# Substitutions in a minibinder against the sensory rhodopsin transducer

The target was the bacterial sensory rhodopsin transducer.

Target sequence: MSDAIGCARWAIAAGHAPARSRGVEPAFTSHDRLCLLNAGAVLANVRVRVLYAAGAEVGPYRLSVAPRRMRHVRVNDLIFPEAIRLDEAYGLIVRSDQPVVVQFSRQDTRALMNAGMMTTAWPGID

Starting binder sequence: SEEKKLLAGSRQALKMIKDIKAKIRAGASAKEIDALLDKVQDSFKNDFGYGLDLKKNASNFRTAESFVNMLIRSTENLIDNKELEQ

Co-folded model of the target and the binder:
């Protein structure tokens, strides 16, 4: 049994990035955020795939997380190979060659009030 | 190598995008900004193989500066990934 922190595979079913924002950008730009933590000693090569309600999945989007470091990446900023569709529901499949911890958050600034949420991604168990 | 070429191209693209931001802040015309964005789009296509439609993506943002800030972050992520993979 490994004493590693995190898993190599994760899913997030709750994607939805609003196209509209109110307030000073970029701080108040509506976005989904993928949060990655590498608590290990080896570089984590992370690949993200986006699944929509219909059509082909998109990806992989490649991310690297240095040992003993974290990254917060706006899903809206994932444009290689293509930008995500805004105002459309999506899910994420996250695969890593090292154990990582994955969390997901949203900031929605379409109204005069900010709305936010955060969740832990669902880990894959083999 | 292909990875070294991609990294160098990514750094050049980042420089171009930051120059666009500076020109927006200096009051450059919409025509000039549009032409510069076309050059960035060509760079993504020709140097990275990413057929992005930057004008379509730009319409999702309230201002040109907010779009260019996204491009900067996205390109920095690409560079960071490649540097870590080295």
């Amino acid at each position: 049994m490994s004493d590693a922190i995190g898993c190599a595979r994760w899913a997030i079913a709750a994607g939805h990035a609003p196209a509209r924002s109110r307030g000073v950008e970029p701080a108040f730009t509506s976005h989904d955020r993928l949060c990655l933590l590498n608590a290990g000693a080896v570089l984590a090569n992370v690949r993200v795939r986006v699944l929509y309600a219909a059509g082909a999945e998109v990806g992989p989007y490649r991310l690297s997380v240095a040992p003993r470091r974290m990254r917060h990446v706006r899903v809206n900023d994932l444009i290689f190979p293509e930008a995500i569709r805004l105002d459309e529901a999506y899910g994420l499949i996250v695969r890593s060659d090292q154990p990582v911890v994955v969390q997901f958050s949203r900031q929605d600034t379409r109204a005069l009030m900010n709305a936010g949420m955060m969740t832990t991604a669902w880990p894959g168990i083999d | 190598s292909e990875e070294k070429k991609l990294l160098a191209g990514s750094r050049q693209a980042l420089k171009m995008i930051k120059d666009i931001k500076a020109k927006i802040r200096a009051g450059a015309s919409a025509k000039e900004i549009d032409a510069l964005l076309d050059k960035v789009q060509d760079s993504f296509k020709n140097d990275f193989g990413y057929g992005l439609d930057l004008k379509k993506n730009a319409s999702n943002f309230r201002t040109a500066e907010s779009f260019v800030n996204m491009l900067i972050r996205s390109t920095e992520n690409l560079i960071d990934n490649k540097e870590l993979e080295q």

All structures and binding outcomes described here were computed, not measured.

## 1. N81Q+K82L

The double mutant N81Q+K82L, in the binder's fourth helix, was predicted to bind more tightly than the start. Asn81 had touched target Leu63 and hydrogen-bonded to target Arg71 and the backbone of Arg62 and Ser64. Gln81 lay along the target strand from Arg62 to Ser64, bonding only to Ser64. Leu82 grazed target Arg62, whereas Lys82 had made no lasting contact, and binder Lys56 gained a salt bridge to target Glu82. Neither substitution could be credited alone, and both entered the current lead.

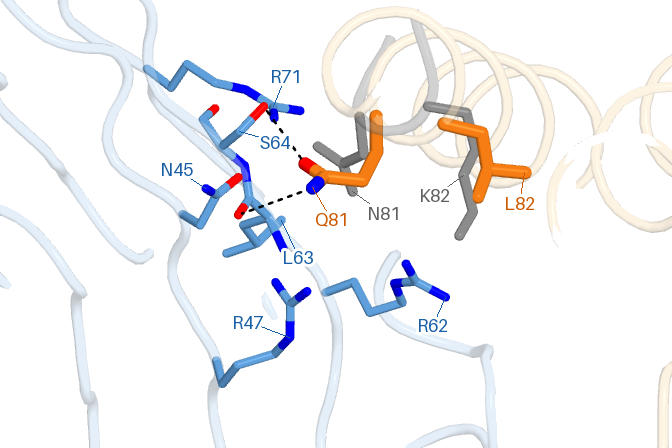
N81Q+K82L near target Arg62, Leu63, Ser64 and Arg71, with old side chains in gray, new ones in orange and target residues in blue. Here and below, any dashes link polar atoms that lie close in one sampled model; the description keeps to bonds found in a majority of the models.

## 2. Q81T

With Q81T, the modelled interaction got stronger. Threonine kept the contacts along the target strand and the hydrogen bond to the Ser64 backbone, while trading a bond to the Ser64 side chain for one to target Arg71. Elsewhere, binder Leu84 reached target Val65, and binder Arg62 formed a salt bridge with target Glu25. A short polar side chain apparently fitted this strand more closely, and Thr81 was carried forward.

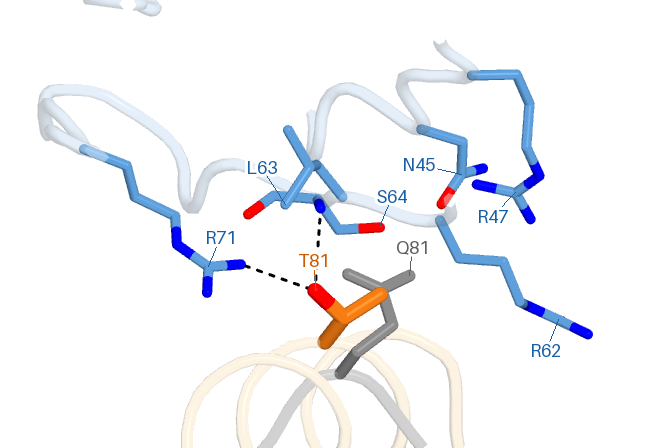
Q81T beside target Arg62, Leu63, Ser64 and Arg71.

## 3. T81W

Computed binding went down sharply with T81W. Tryptophan still touched target Arg62 and Leu63 but lost the threonine's hydrogen bonds to the Ser64 backbone and Arg71. The salt bridges from binder Glu3 to target Arg62 and from binder Arg62 to target Glu25 also disappeared, suggesting that the bulky ring disturbed the seating of the whole binder. Thr81 stayed.

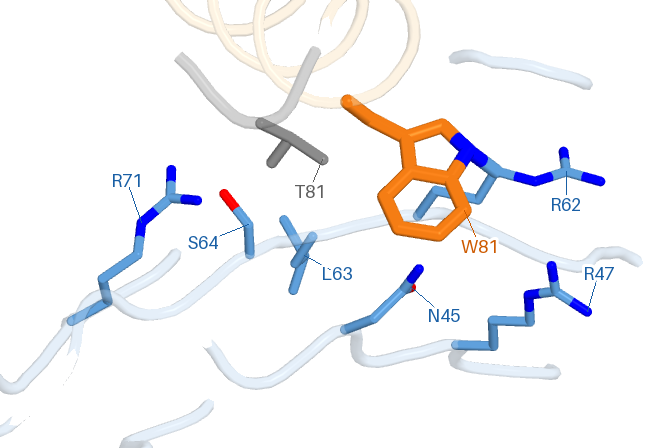
T81W with target Arg62, Leu63, Ser64 and Arg71.

## 4. T81D

T81D left computed binding about level with the current lead. Like threonine, aspartate lay against target Arg62 through Ser64 and bonded to the Ser64 backbone, and it turned the hydrogen bond with target Arg71 into a salt bridge. The cost of stripping water from a carboxylate may have offset that gain, as may the loss of contacts such as that between binder Tyr50 and target Phe80. The substitution was not kept.

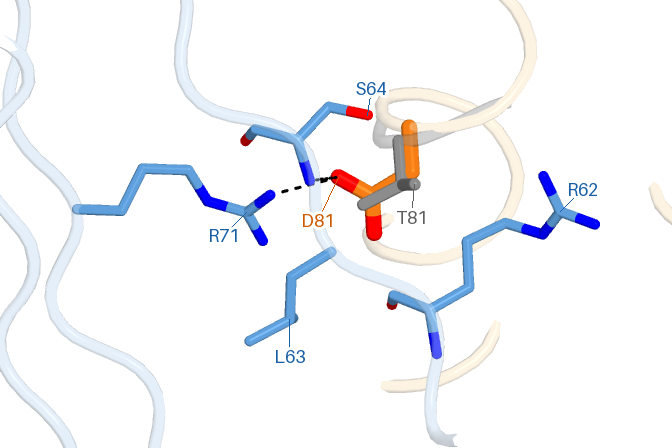
T81D among target Arg62, Leu63, Ser64 and Arg71.

## 5. S66I+R73H

The modelled interface deteriorated greatly with S66I+R73H, both in the fourth helix. Ile66 rested against target Glu25 but could not repeat the serine's hydrogen bond to it. Arg73, despite the like charge of target Arg74 nearby, had formed a salt bridge with target Asp77, which the shorter, largely neutral histidine scarcely reached. Losing this ion pair was a plausible cause, although R73H was never tested alone. Both substitutions were dropped.

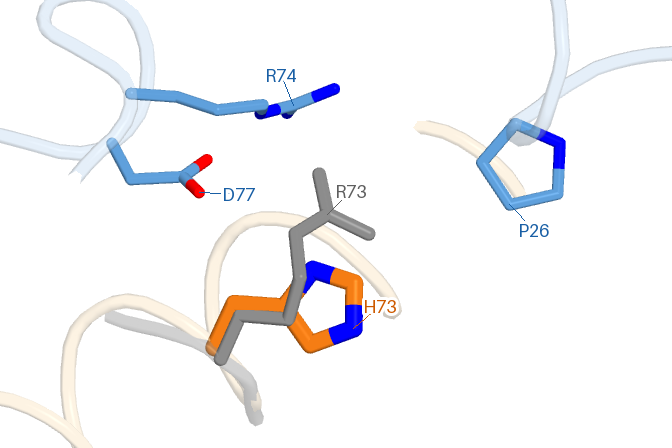
R73H with target Pro26, Arg74 and Asp77.

## 6. N57K+S66E

The mutant N57K+S66E was predicted to bind about as tightly as the current lead. In the third helix, Asn57 had only brushed target Ala83, whereas Lys57 settled against it and hydrogen-bonded to the backbone of target Ile84. Glu66 replaced a hydrogen bond to target Glu25 with a close approach of like charges, and binder Arg62 lost its salt bridge to that glutamate. A gain and a penalty may have cancelled, and neither substitution was retained.

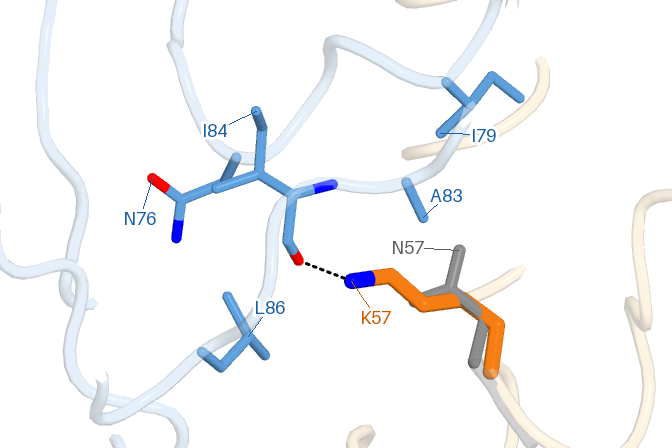
N57K near target Ile79, Ala83, Ile84 and Leu86.

## 7. F48M

F48M, in the second helix, improved the modelled interface. Phe48 had made no persistent contact with the target, but Met48 joined the binder's nonpolar residues around target Phe80, and binder Leu52 gained contact with target Ile79. The flexible methionine probably adapted to this hydrophobic loop more readily than a rigid ring could. This mutant became the current lead.

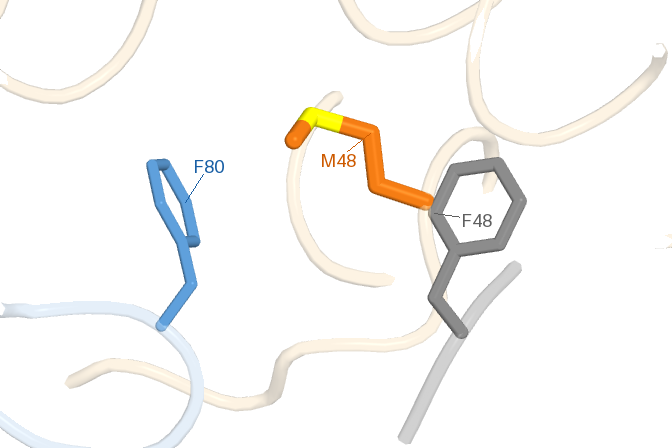
F48M next to target Phe80.

## 8. S74E

The modelled interaction got much weaker with S74E. Ser74, in the fourth helix, had hydrogen-bonded to the backbone of target Asp77 while touching target Ile79. Glutamate kept the Ile79 contact but lost the bond and brought its negative charge up against Asp77. Repulsion and crowding at a site suited to a small hydrogen-bond donor were likely causes, and Ser74 remained.

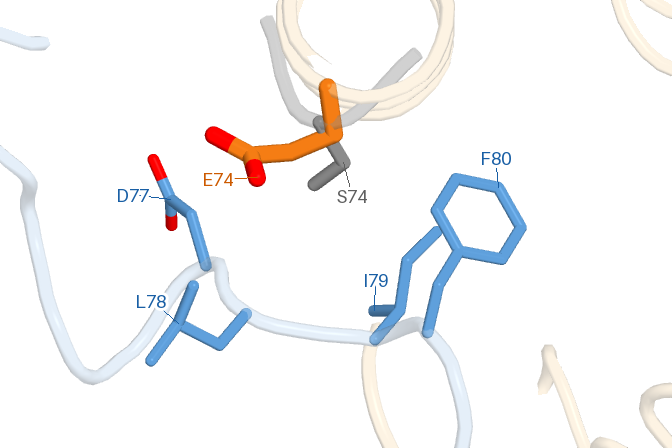
S74E beside target Asp77, Leu78, Ile79 and Phe80.

## 9. N77W

The N77W mutant, altered one turn further along the helix, was predicted to bind more weakly. The backbone of Asn77 had hydrogen-bonded to target Arg71. Tryptophan spread across target Arg71, His72 and Val73, but that bond vanished, as did the close fit of binder Arg73 to target Asp77 and of binder Leu84 to target Val65. The added surface apparently did not repay these losses, and the mutant was set aside.

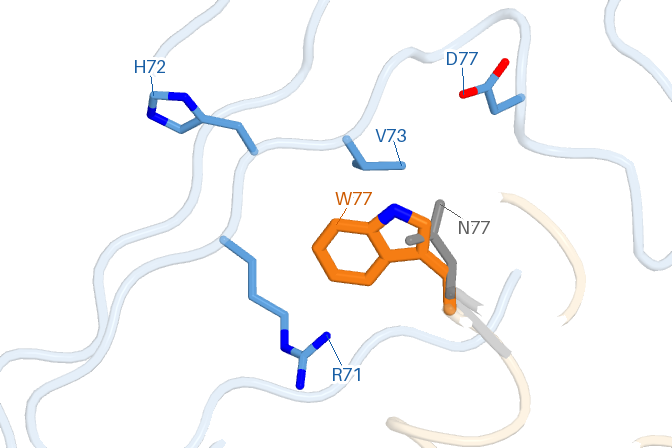
N77W with target Arg71, His72, Val73 and Asp77.

## 10. M70Q

M70Q made little difference to computed binding. Met70, in the fourth helix, had leaned on target Asp77 and Ile79. Glutamine, of similar length, stayed against Asp77 and exchanged the Ile79 contact for a hydrogen bond to the backbone of target Asn76. The exchange seemed roughly even, and the current lead kept Met70.

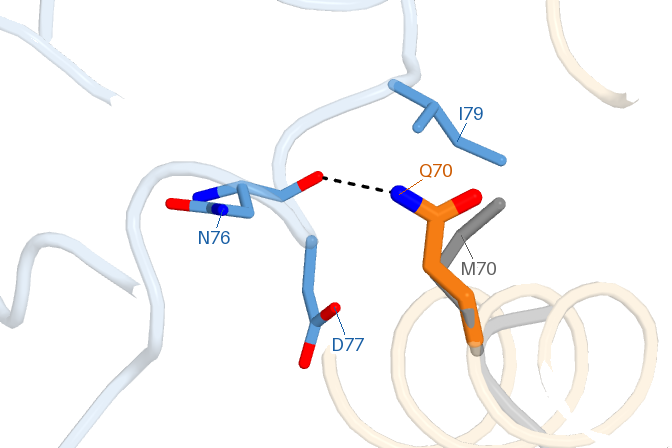
M70Q near target Asn76, Asp77 and Ile79.

## 11. L82V

With L82V, the modelled interaction was essentially unchanged. Leucine and valine each made only glancing contact with target Arg62, so shortening this fourth-helix side chain probably removed little of value. Leu82 stayed.

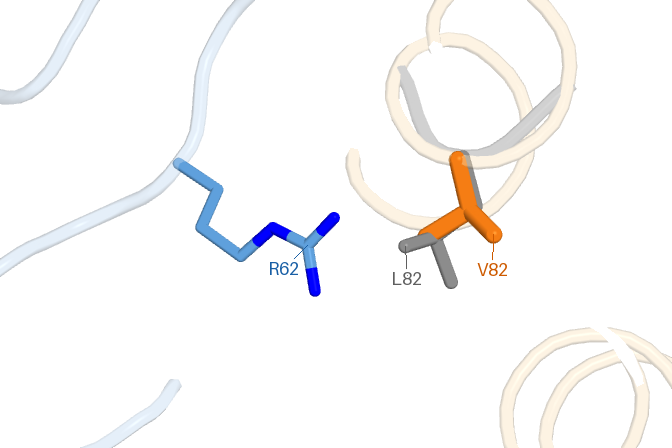
L82V beside target Arg62.

## 12. D80N+T81I

Computed binding went down with D80N+T81I. Asp80 had hardly touched target Arg71, and Asn80 gained a hydrogen bond to target Ser64. Ile81 covered the same stretch of strand as threonine but, lacking a hydroxyl, bonded to neither the Ser64 backbone nor Arg71. The salt bridges made by binder Glu3 and Arg62 were also lost. The resemblance to T81W pointed to position 81, though the paired substitution left this unproven. Neither change was kept.

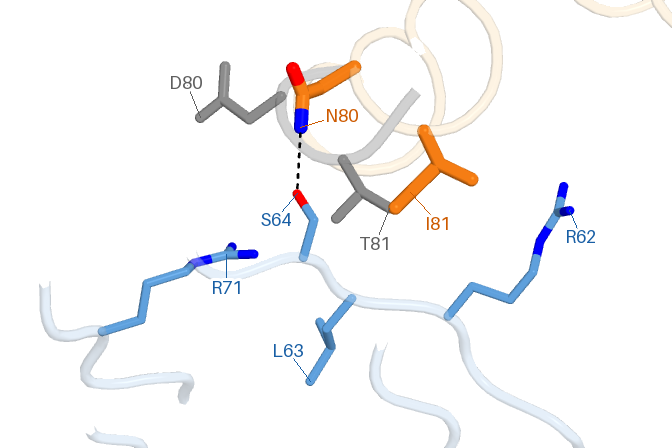
D80N+T81I with target Arg62, Leu63, Ser64 and Arg71.

## 13. S66A

The modelled interface neither improved nor deteriorated appreciably with S66A. In the current lead, Ser66 only skimmed target Glu25, and alanine did the same. The serine's hydrogen bond to Glu25, present in some models, therefore seemed to contribute little. The substitution was not adopted.

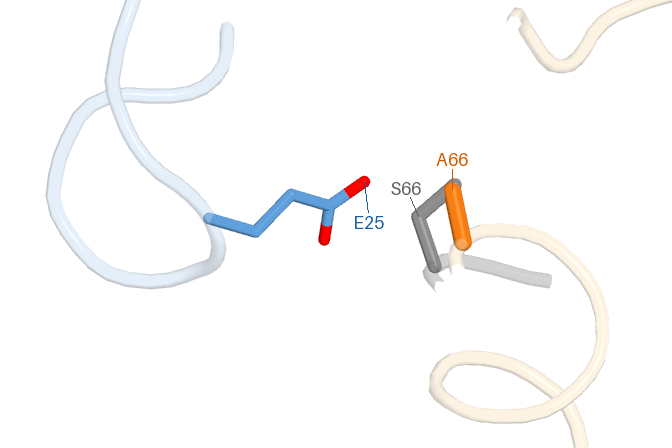
S66A next to target Glu25.

## 14. L78D

L78D weakened the modelled interaction. From the fourth helix, Leu78 had contacted both Arg62 and Phe80 of the target. Aspartate reached only Phe80, setting a charge against a nonpolar ring, which was probably unfavorable. Binder Glu3 also lost its salt bridge to target Arg62, and binder Arg62 its hydrogen bond to the backbone of target Gly23. Leu78 was retained.

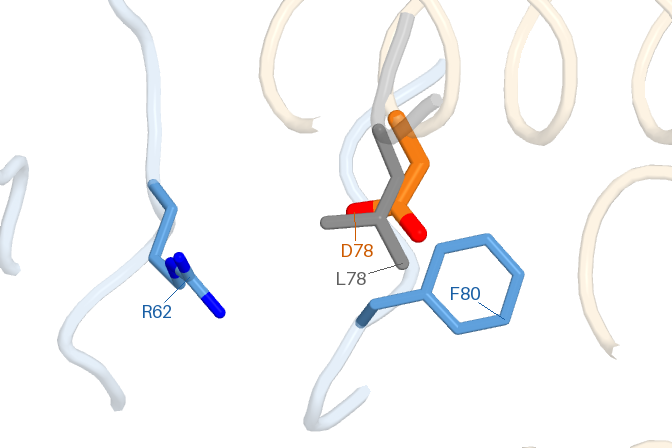
L78D with target Arg62 and Phe80.

## 15. D80Q

Computed binding held steady with D80Q. The longer glutamine lay against target Arg71, which Asp80 had barely reached. Any benefit from the closer contact was apparently small, and the current lead was unchanged.

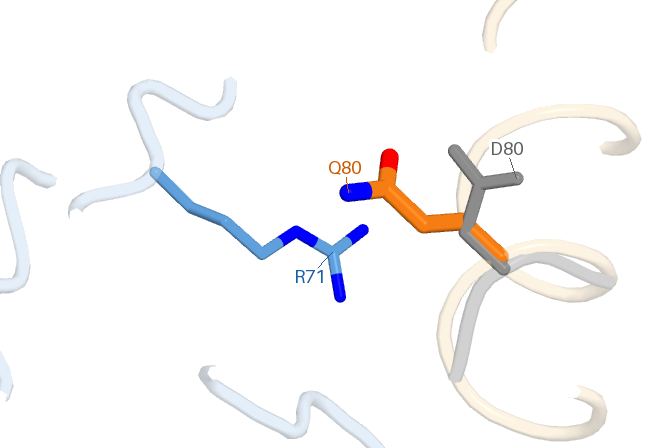
D80Q beside target Arg71.

## 16. N57M

The N57M mutant was predicted to bind more tightly than the current lead. Where Asn57 had just grazed target Ala83, methionine extended from the third helix to lie against both Ala83 and Ile79 of the target. As with Met48, the gain probably came from covering more of this hydrophobic loop with a flexible nonpolar side chain. The substitution was kept.

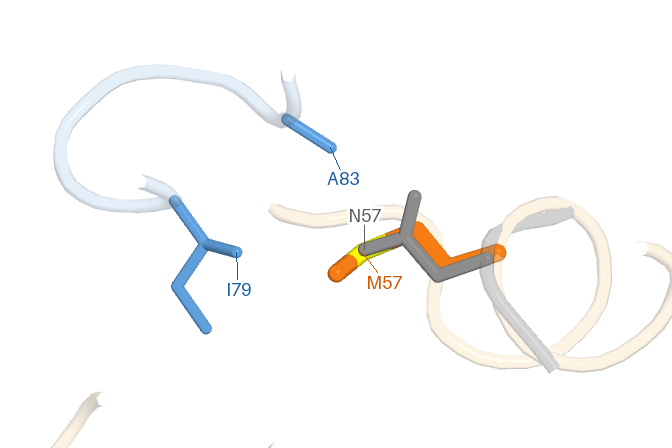
N57M near target Ile79 and Ala83.

## The final design and what the target wants

The best design of the series carried F48M+N57M+N81T+K82L and was predicted to bind far more tightly than the start, with a confidently modelled interface.

Final binder sequence: SEEKKLLAGSRQALKMIKDIKAKIRAGASAKEIDALLDKVQDSFKNDMGYGLDLKKMASNFRTAESFVNMLIRSTENLIDTLELEQ

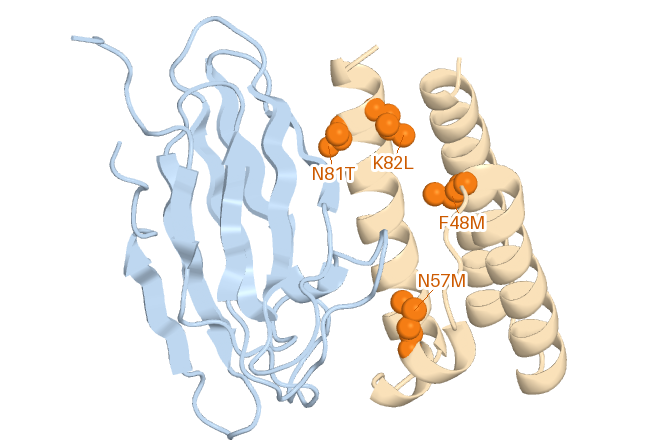
The whole final complex, with the target in pale blue, the binder in pale orange and side chains that differ from the start as orange spheres.

The predictions favored nonpolar cover for the target loop from Ile79 to Ala83. Binder Phe44, Tyr50, Leu52, Met70 and Leu78 supplied much of it, and methionines at positions 48 and 57 each raised computed binding as single substitutions.

At binder position 81, they favored a short polar side chain, threonine or aspartate, that lay along target Arg62 through Ser64 while engaging both the Ser64 backbone and Arg71. Around target Asp77, they favored the small hydroxyl of binder Ser74 and, less certainly, the positive charge of binder Arg73. Further salt bridges joined binder Arg62 to target Glu25, binder Glu3 to target Arg62, and binder Glu85 to target Arg47 and Arg62, but none of those three binder positions was varied.

Binder positions 66, 70, 80 and 82 tolerated the single substitutions tried there. The changes to avoid, according to the predictions, were tryptophan at 77 or 81, an acidic side chain at 74 or 78, and probably any loss of hydrogen bonding at 81 or of positive charge at 73.